# Substitutions in a minibinder against a Clostridium perfringens helix-turn-helix protein

The target was a helix-turn-helix domain-containing protein from Clostridium perfringens.

Target sequence: MDGYTYVRHDIIRNGNINTDAKFVYLNLAYLDGNENIKENQKKRLMELTNFSDKKIDKLLNDLIKIGYVQKCEYIKDSKKISYYDIKEEYKYHGEE

Starting binder: MLSKEENKEMAKYLLEKIAEAQKKGKSIDEIRKLKYEFFDFVANAPLPDEDEFPKYFKFPFPKN

Predicted complex (target, then binder):
Amino acid sequence: MDGYTYVRHDIIRNGNINTDAKFVYLNLAYLDGNENIKENQKKRLMELTNFSDKKIDKLLNDLIKIGYVQKCEYIKDSKKISYYDIKEEYKYHGEE
Amino acid sequence: MLSKEENKEMAKYLLEKIAEAQKKGKSIDEIRKLKYEFFDFVANAPLPDEDEFPKYFKFPFPKN
């Protein structure tokens, strides 16, 4: 728990996604490390990026299409909660 | 146009600016702009291949 967020070099350099989408990805990686904000994830992403709700939705869909992110759902208090998760193969595990 | 080595140094500088702003307690808006500037530069500038960069970029989001 070193207080840093790690993003793969090849994701940052991927020319098939724009910088805005990469910035959303960075902030999603930051939030993933905190584990406590799935039902408020989009609100936090809007705060961290200053992007609109619609822009966040578009950029997250772009990240899904390229294969870095997946959409997940679960039930809490009889409500369906959607959130976005970085695919395991791209997550940093801290192991050498 | 800067060389790949000069761009590598610029990327380090931009990353250091983010860390410094966080330590100084700069506003969320200012830190966000610095983070975006770093990613925009790294995404578009010619940089050395990954054998001179770590597999992961280390981004300063302290969790304390």

All structures and binding changes described here were predicted by computation, and none was observed experimentally.

## F39N/K58G

Binder Phe39 lay against target Ile12, Thr19, Lys22 and Phe23, and binder Lys58 against target Tyr4 and Tyr6. Changing them to asparagine and glycine was predicted to destabilize the complex. No reliable pose emerged, though both substitutions probably gave up nonpolar contact.

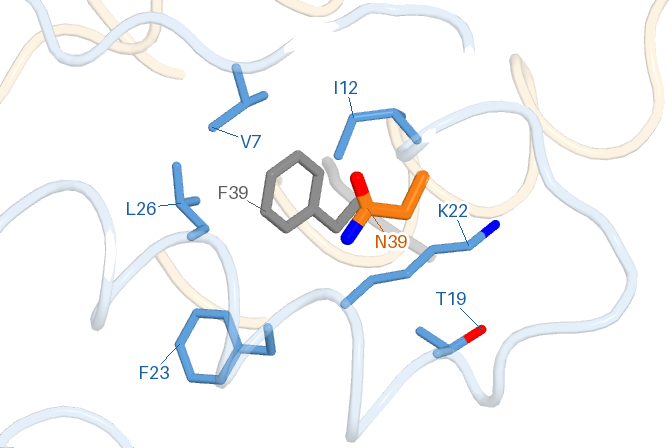
F39N near target Ile12, Thr19, Lys22 and Phe23, with the old side chain gray, the new one orange and target residues blue. Only one of the repeated predictions is pictured each time, with dashes for its possible hydrogen bonds; only those that persist from model to model count as bonds in the text.

## Y56Q/F59D

In the binder's strand, Tyr56 touched target Tyr6, Val7, Arg8 and Tyr92, while Phe59 paired backbones with target Thr5 and touched Leu26. Glutamine and aspartate here brought a large predicted destabilization. The pose was uncertain, but losing two rings and placing a charge beside a leucine would plausibly be costly.

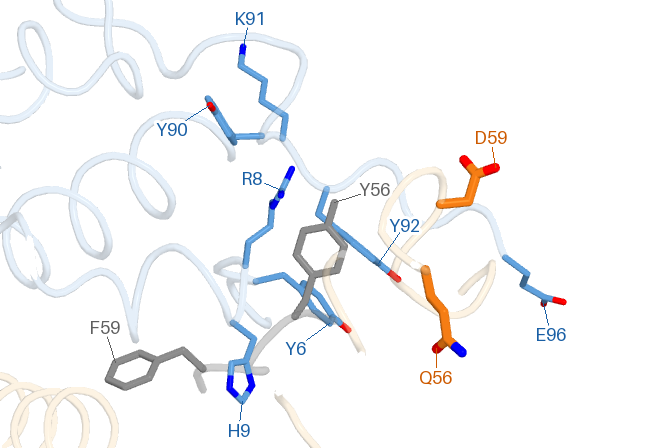
Y56Q/F59D laid onto the earlier pose, with target Tyr6, Arg8 and Tyr92.

## F39K/D40V/F57I/P60Y

Besides Phe39, this variant replaced binder Asp40, which grazed target Thr19; Phe57, which paired with target Val7 and touched His9 and Ile12; and Pro60, beside target Tyr4. It was predicted to destabilize the complex greatly. Loss of the two phenylalanines was a likely cause, though no dependable structure supported this.

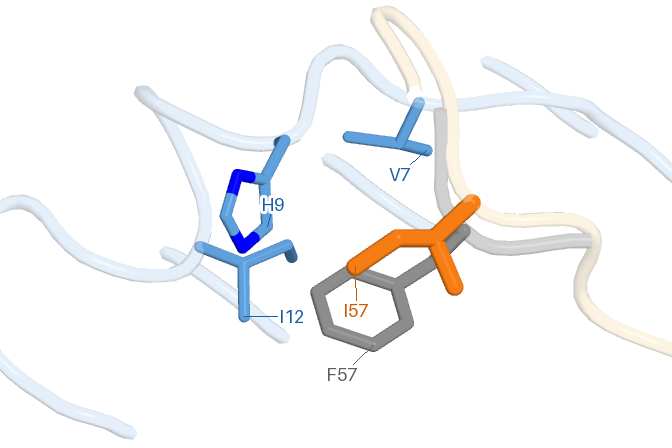
F57I beside target Val7, His9 and Ile12.

## Y56L/K58L

Leucines replaced binder Tyr56 and Lys58, which shared contact with target Tyr6. The complex was predicted to be destabilized, and its geometry was unclear. Hydrophobicity alone may not replace the shape and reach of these side chains.

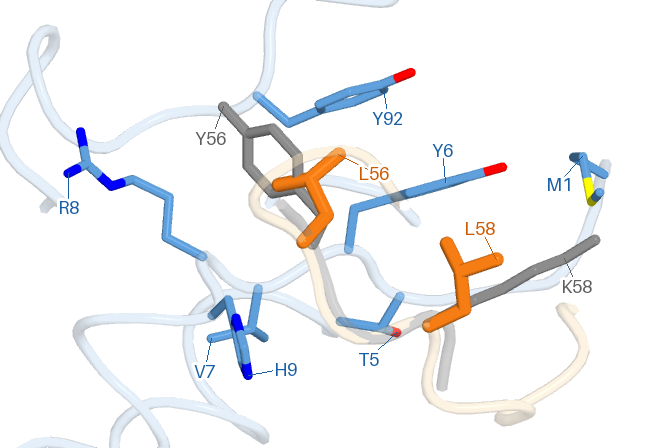
Y56L/K58L with target Tyr6, Val7, Arg8 and Tyr92.

## P46E/K63P

In the binder's loops, Pro46 only brushed target Arg13, and Lys63 had no lasting contact. Their replacement by glutamate and proline was predicted to stabilize the complex, making this the best design so far.

Glu46 made no steady contact, and Pro63 skimmed target Tyr30. Elsewhere, binder Ile28 reached target Asn50 and binder Tyr56 hydrogen-bonded to the backbone of target Lys91, while binder Phe61 left target Leu26. Altered loop flexibility may have helped, but neither substitution could be credited alone.

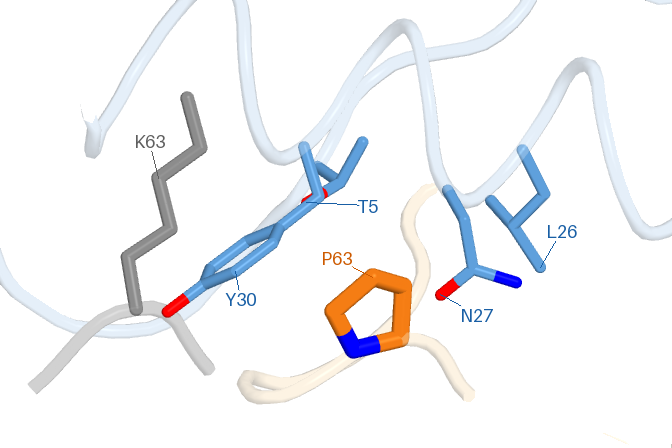
K63P near target Asn27 and Tyr30, with the old binder laid onto the new pose.

## Y36R/F39D/P62D/N64V

Binder Tyr36 touched target Thr19 and Phe23 and hydrogen-bonded to Asp20. It was replaced along with its helix neighbor Phe39 and with Pro62 and Asn64, which grazed target Tyr30 and Leu48, respectively. Strong destabilization was predicted, with no trustworthy pose. Charged side chains probably suited the surface around target Phe23 poorly.

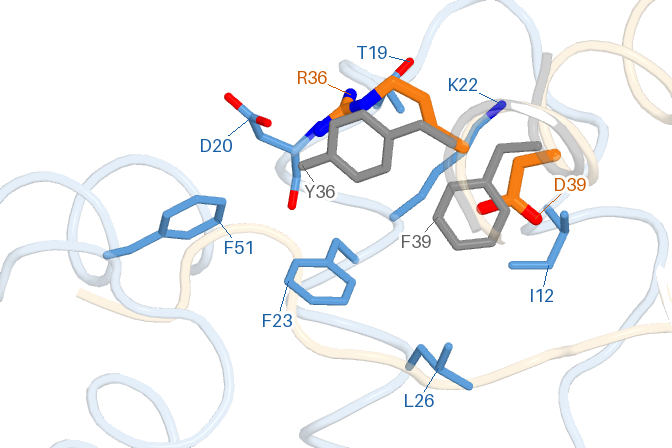
Y36R and F39D laid onto the earlier pose, near target Thr19, Asp20 and Phe23.

## Y36K/F39D/V42D/P54H

Binder Tyr36 and Phe39 changed again, now with Val42 and Pro54, whose backbones hydrogen-bonded to target Arg13 and His9, respectively. This variant was also predicted to destabilize the complex severely and could not be placed reliably. Possible salt bridges with target Asp20 or Lys22 apparently could not repay the lost packing.

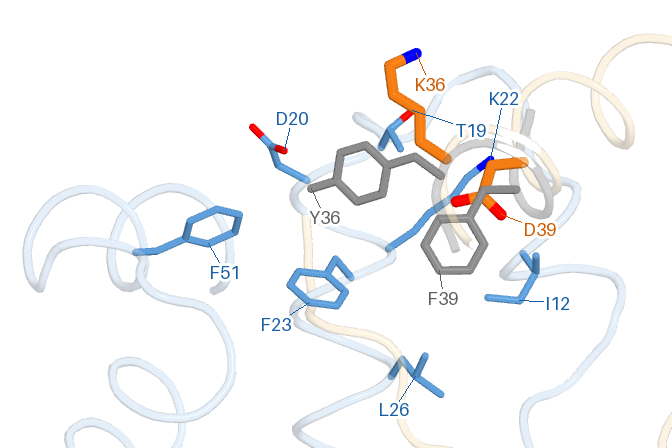
Y36K and F39D laid onto the earlier pose, near target Asp20, Lys22 and Phe23.

## K35R/A43G

Binder Lys35 rested on target Phe23 and Leu26, and binder Ala43 on target Arg13. Arginine and glycine in their places were predicted to destabilize the complex. Of its two partners, position 35 kept only Phe23, and Gly43 made only glancing contacts. Binder Arg32 gained hydrogen bonds to the backbones of target Glu47 and Leu48, but lost packing, including that of binder Ile28 on target Asn50, perhaps outweighed them.

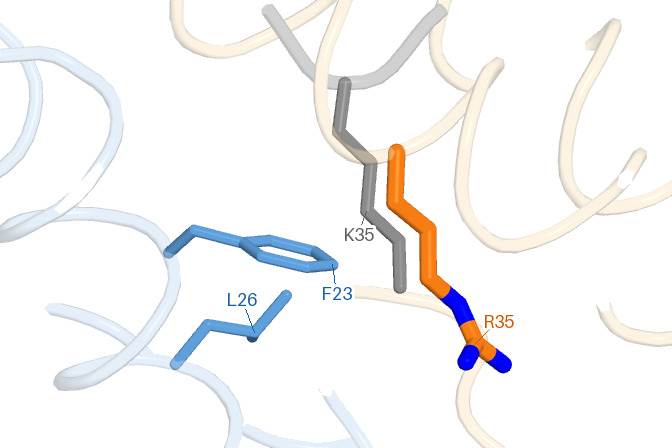
K35R beside target Phe23 and Leu26.

## D29H/F39W

Binder Asp29, at the edge of target Asn50, became histidine, and binder Phe39, still against target Ile12 and Phe23, became tryptophan. The prediction was a large destabilization with an uncertain pose. The bigger ring may not have fitted, although the histidine could have contributed.

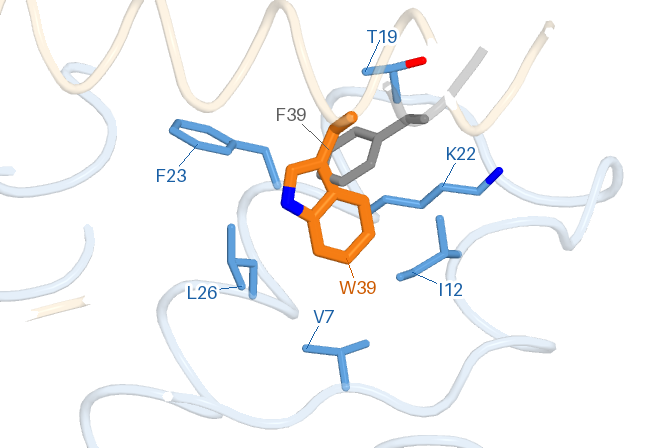
F39W among target Ile12, Thr19, Lys22 and Phe23.

## A43G/P60N

Binder Ala43, against target Arg13, again became glycine, while binder Pro60, which brushed target Gly3 and Tyr4, became asparagine. The pair was predicted to stabilize the complex and was carried forward.

Asn60 settled against target Tyr4, while Gly43 touched the target only lightly. Binder Phe39 gained target Leu26, binder Val42 gained target Ile12, and binder Arg32 bonded to the backbone of target Thr49, although some hydrogen bonds to target Arg13 disappeared. The helix may have seated differently. Since A43G had also appeared in a destabilizing variant, its own effect remained unclear.

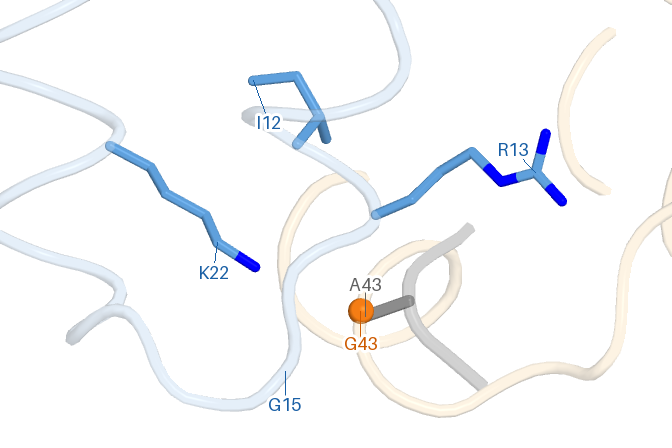
A43G with target Ile12, Arg13, Gly15 and Lys22.

## V42I/Y56Q

Binder Val42 touched target Ile12 and Arg13, while binder Tyr56 bridged the target's strand and its Lys91–Tyr92 loop. Isoleucine and glutamine here were predicted to destabilize the complex greatly, leaving no clear pose. Every variant replacing Tyr56 had fared worse, suggesting that its ring mattered.

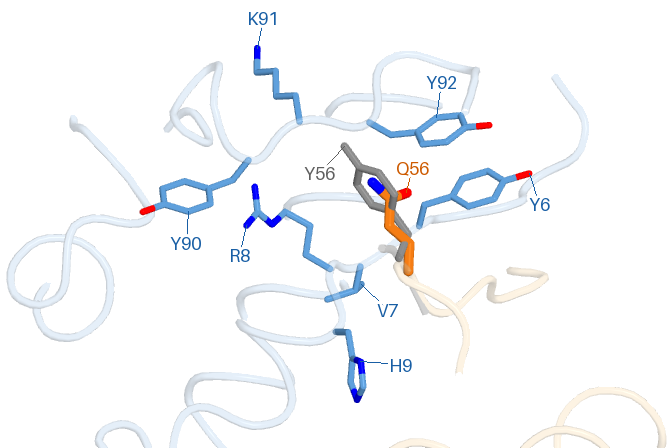
Y56Q among target Tyr6, Arg8, Lys91 and Tyr92.

## M1G/Q22N/K35Y/N60P

Binder Met1 and Gln22, which lacked steady target contacts, became glycine and asparagine. Lys35, on target Phe23 and Leu26, became tyrosine, and Asn60, on target Tyr4, reverted to proline. Predicted stabilization made this variant the best design so far.

Tyr35 kept both partners, Pro60 made only light contact, and binder Ile28 now lay against target Leu48, Thr49 and Asn50. A ring plausibly suited the nonpolar patch better than lysine or arginine, though K35Y was never tested alone.

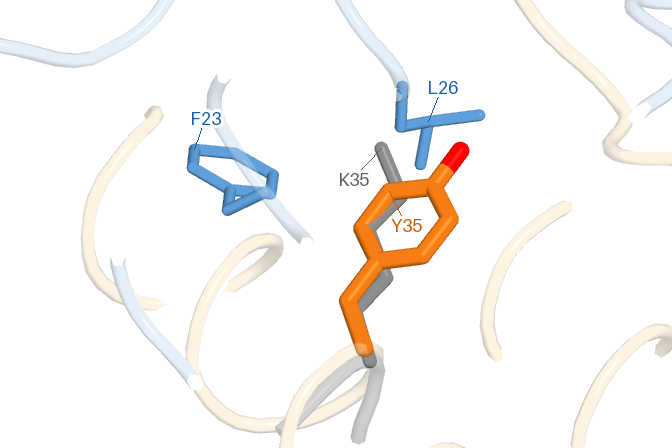
K35Y beside target Phe23 and Leu26.

## I28N/F57R

Asparagine replaced binder Ile28 at target Leu48 to Asn50, and arginine replaced binder Phe57 at target His9, Ile12 and Arg13. The complex was predicted to be strongly destabilized. Asn28 hydrogen-bonded to the backbone of target Glu47 but lost its packing. Arg57 kept the strand pairing and bonded to target His9, yet left Ile12 and Arg13. The new hydrogen bonds seemingly could not offset the lost nonpolar contact.

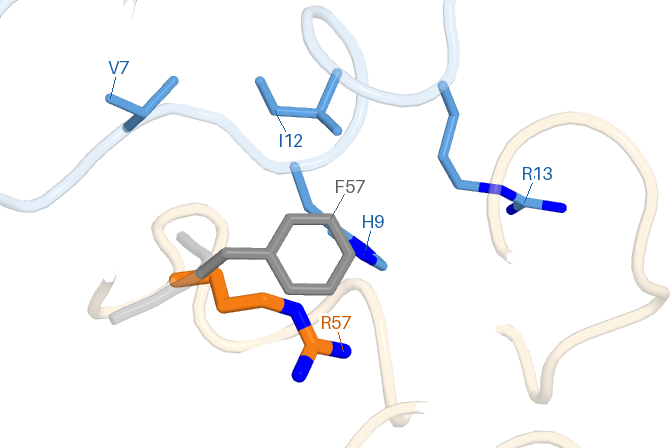
F57R with target Val7, His9, Ile12 and Arg13.

## K58F/F61M

Binder Lys58 lay along target Tyr4 and Tyr6, and binder Phe61 against target Leu26, Asn27 and Tyr30. Substituting phenylalanine and methionine was predicted to destabilize the complex. Phe58 kept both tyrosines. Met61 retained target Tyr30 and the backbone bond to Gly3 but traded Leu26 and Asn27 for Thr5, so reduced coverage of the target helix was a possible cause.

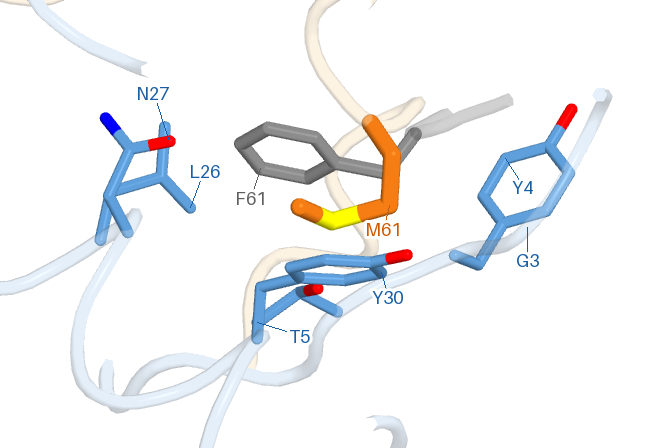
F61M near target Thr5, Leu26, Asn27 and Tyr30.

## I28L/K58L

Leucine replaced both binder Ile28, on target Leu48 to Asn50, and binder Lys58, on target Tyr4 and Tyr6. Destabilization was predicted. Both leucines kept the same partners, so the contacts did not explain the result.

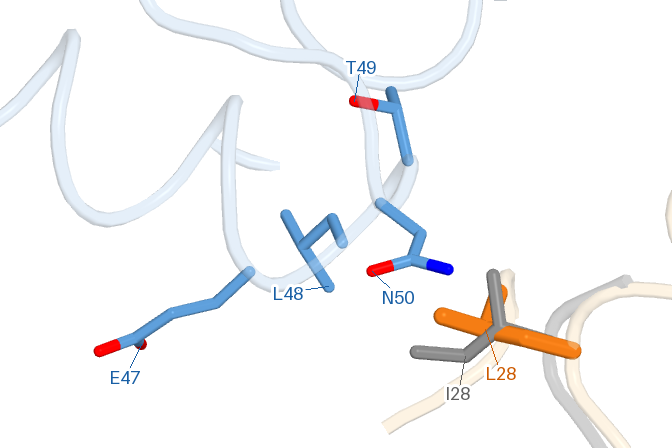
I28L beside target Leu48, Thr49 and Asn50.

## K55R/F59H

Binder Lys55 paired backbones with target His9, near the like-charged Arg8, and binder Phe59 touched target Val7, Ile12 and Leu26. With arginine and histidine there, the complex was predicted to be destabilized. Arg55 behaved as lysine had, while His59 kept its backbone bond but lost target Ile12. The smaller, more polar ring probably filled this hydrophobic site less well.

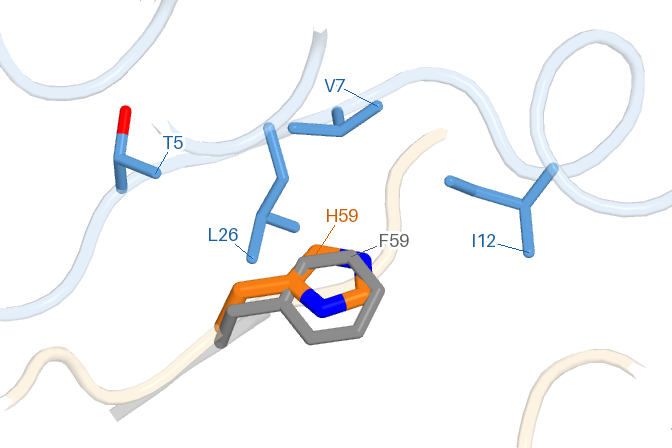
F59H among target Thr5, Val7, Ile12 and Leu26.

## Y36W/L47Q

Binder Tyr36 contacted target Thr19, Asp20 and Phe23, and binder Leu47 lay along target Arg13. Exchanging them for tryptophan and glutamine was predicted to destabilize the complex. Gln47 kept its partner, whereas Trp36 hydrogen-bonded to target Thr19 and lost Asp20 and Phe23, the likelier source of the penalty.

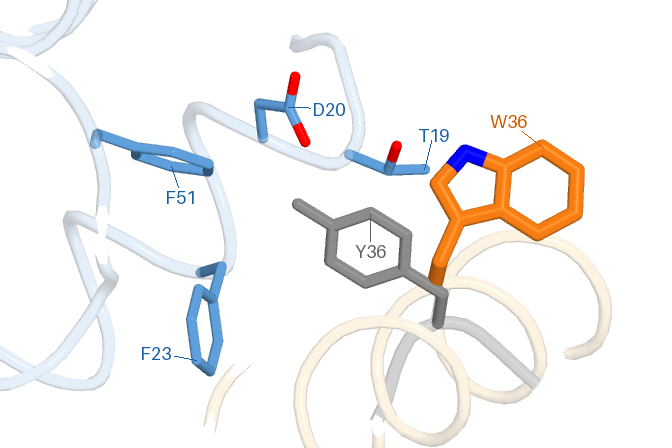
Y36W with target Thr19, Asp20, Phe23 and Phe51.

## The design with M1G/Q22N/K35Y/A43G/P46E/K63P

The best design overall was predicted to form a far more stable complex than the starting binder, with a confidently modelled interface.

Final binder: GLSKEENKEMAKYLLEKIAEANKKGKSIDEIRKLYYEFFDFVGNAELPDEDEFPKYFKFPFPPN

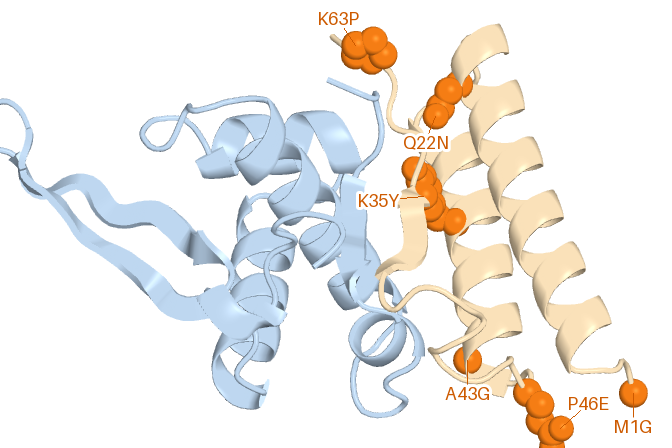
The whole complex, with the target pale blue, the binder pale orange and side chains that differ from the start as orange spheres.

## What the predictions favor

The predictions favor a binder strand and flanking residues that pair backbones with target Gly3, Thr5, Val7 and His9. Along this stretch, they favor tyrosine at binder position 56, reaching target Lys91 and Tyr92, and phenylalanines at 57, 59 and 61, covering target Ile12, Leu26 and Tyr30. Lysine remained preferred at 58.

On the binder helix, they favor Tyr35, Tyr36 and Phe39 around target Phe23, with Tyr36 also bonding to target Asp20, and Ile28 against target Leu48 to Asn50.

Because substitutions always came in groups, these preferences are inferences. The predictions argue against replacing the binder's interface rings with charged or smaller polar side chains, and against tryptophan at 36 or 39. The variants predicted to stabilize the complex all kept the existing rings and changed the positions around them.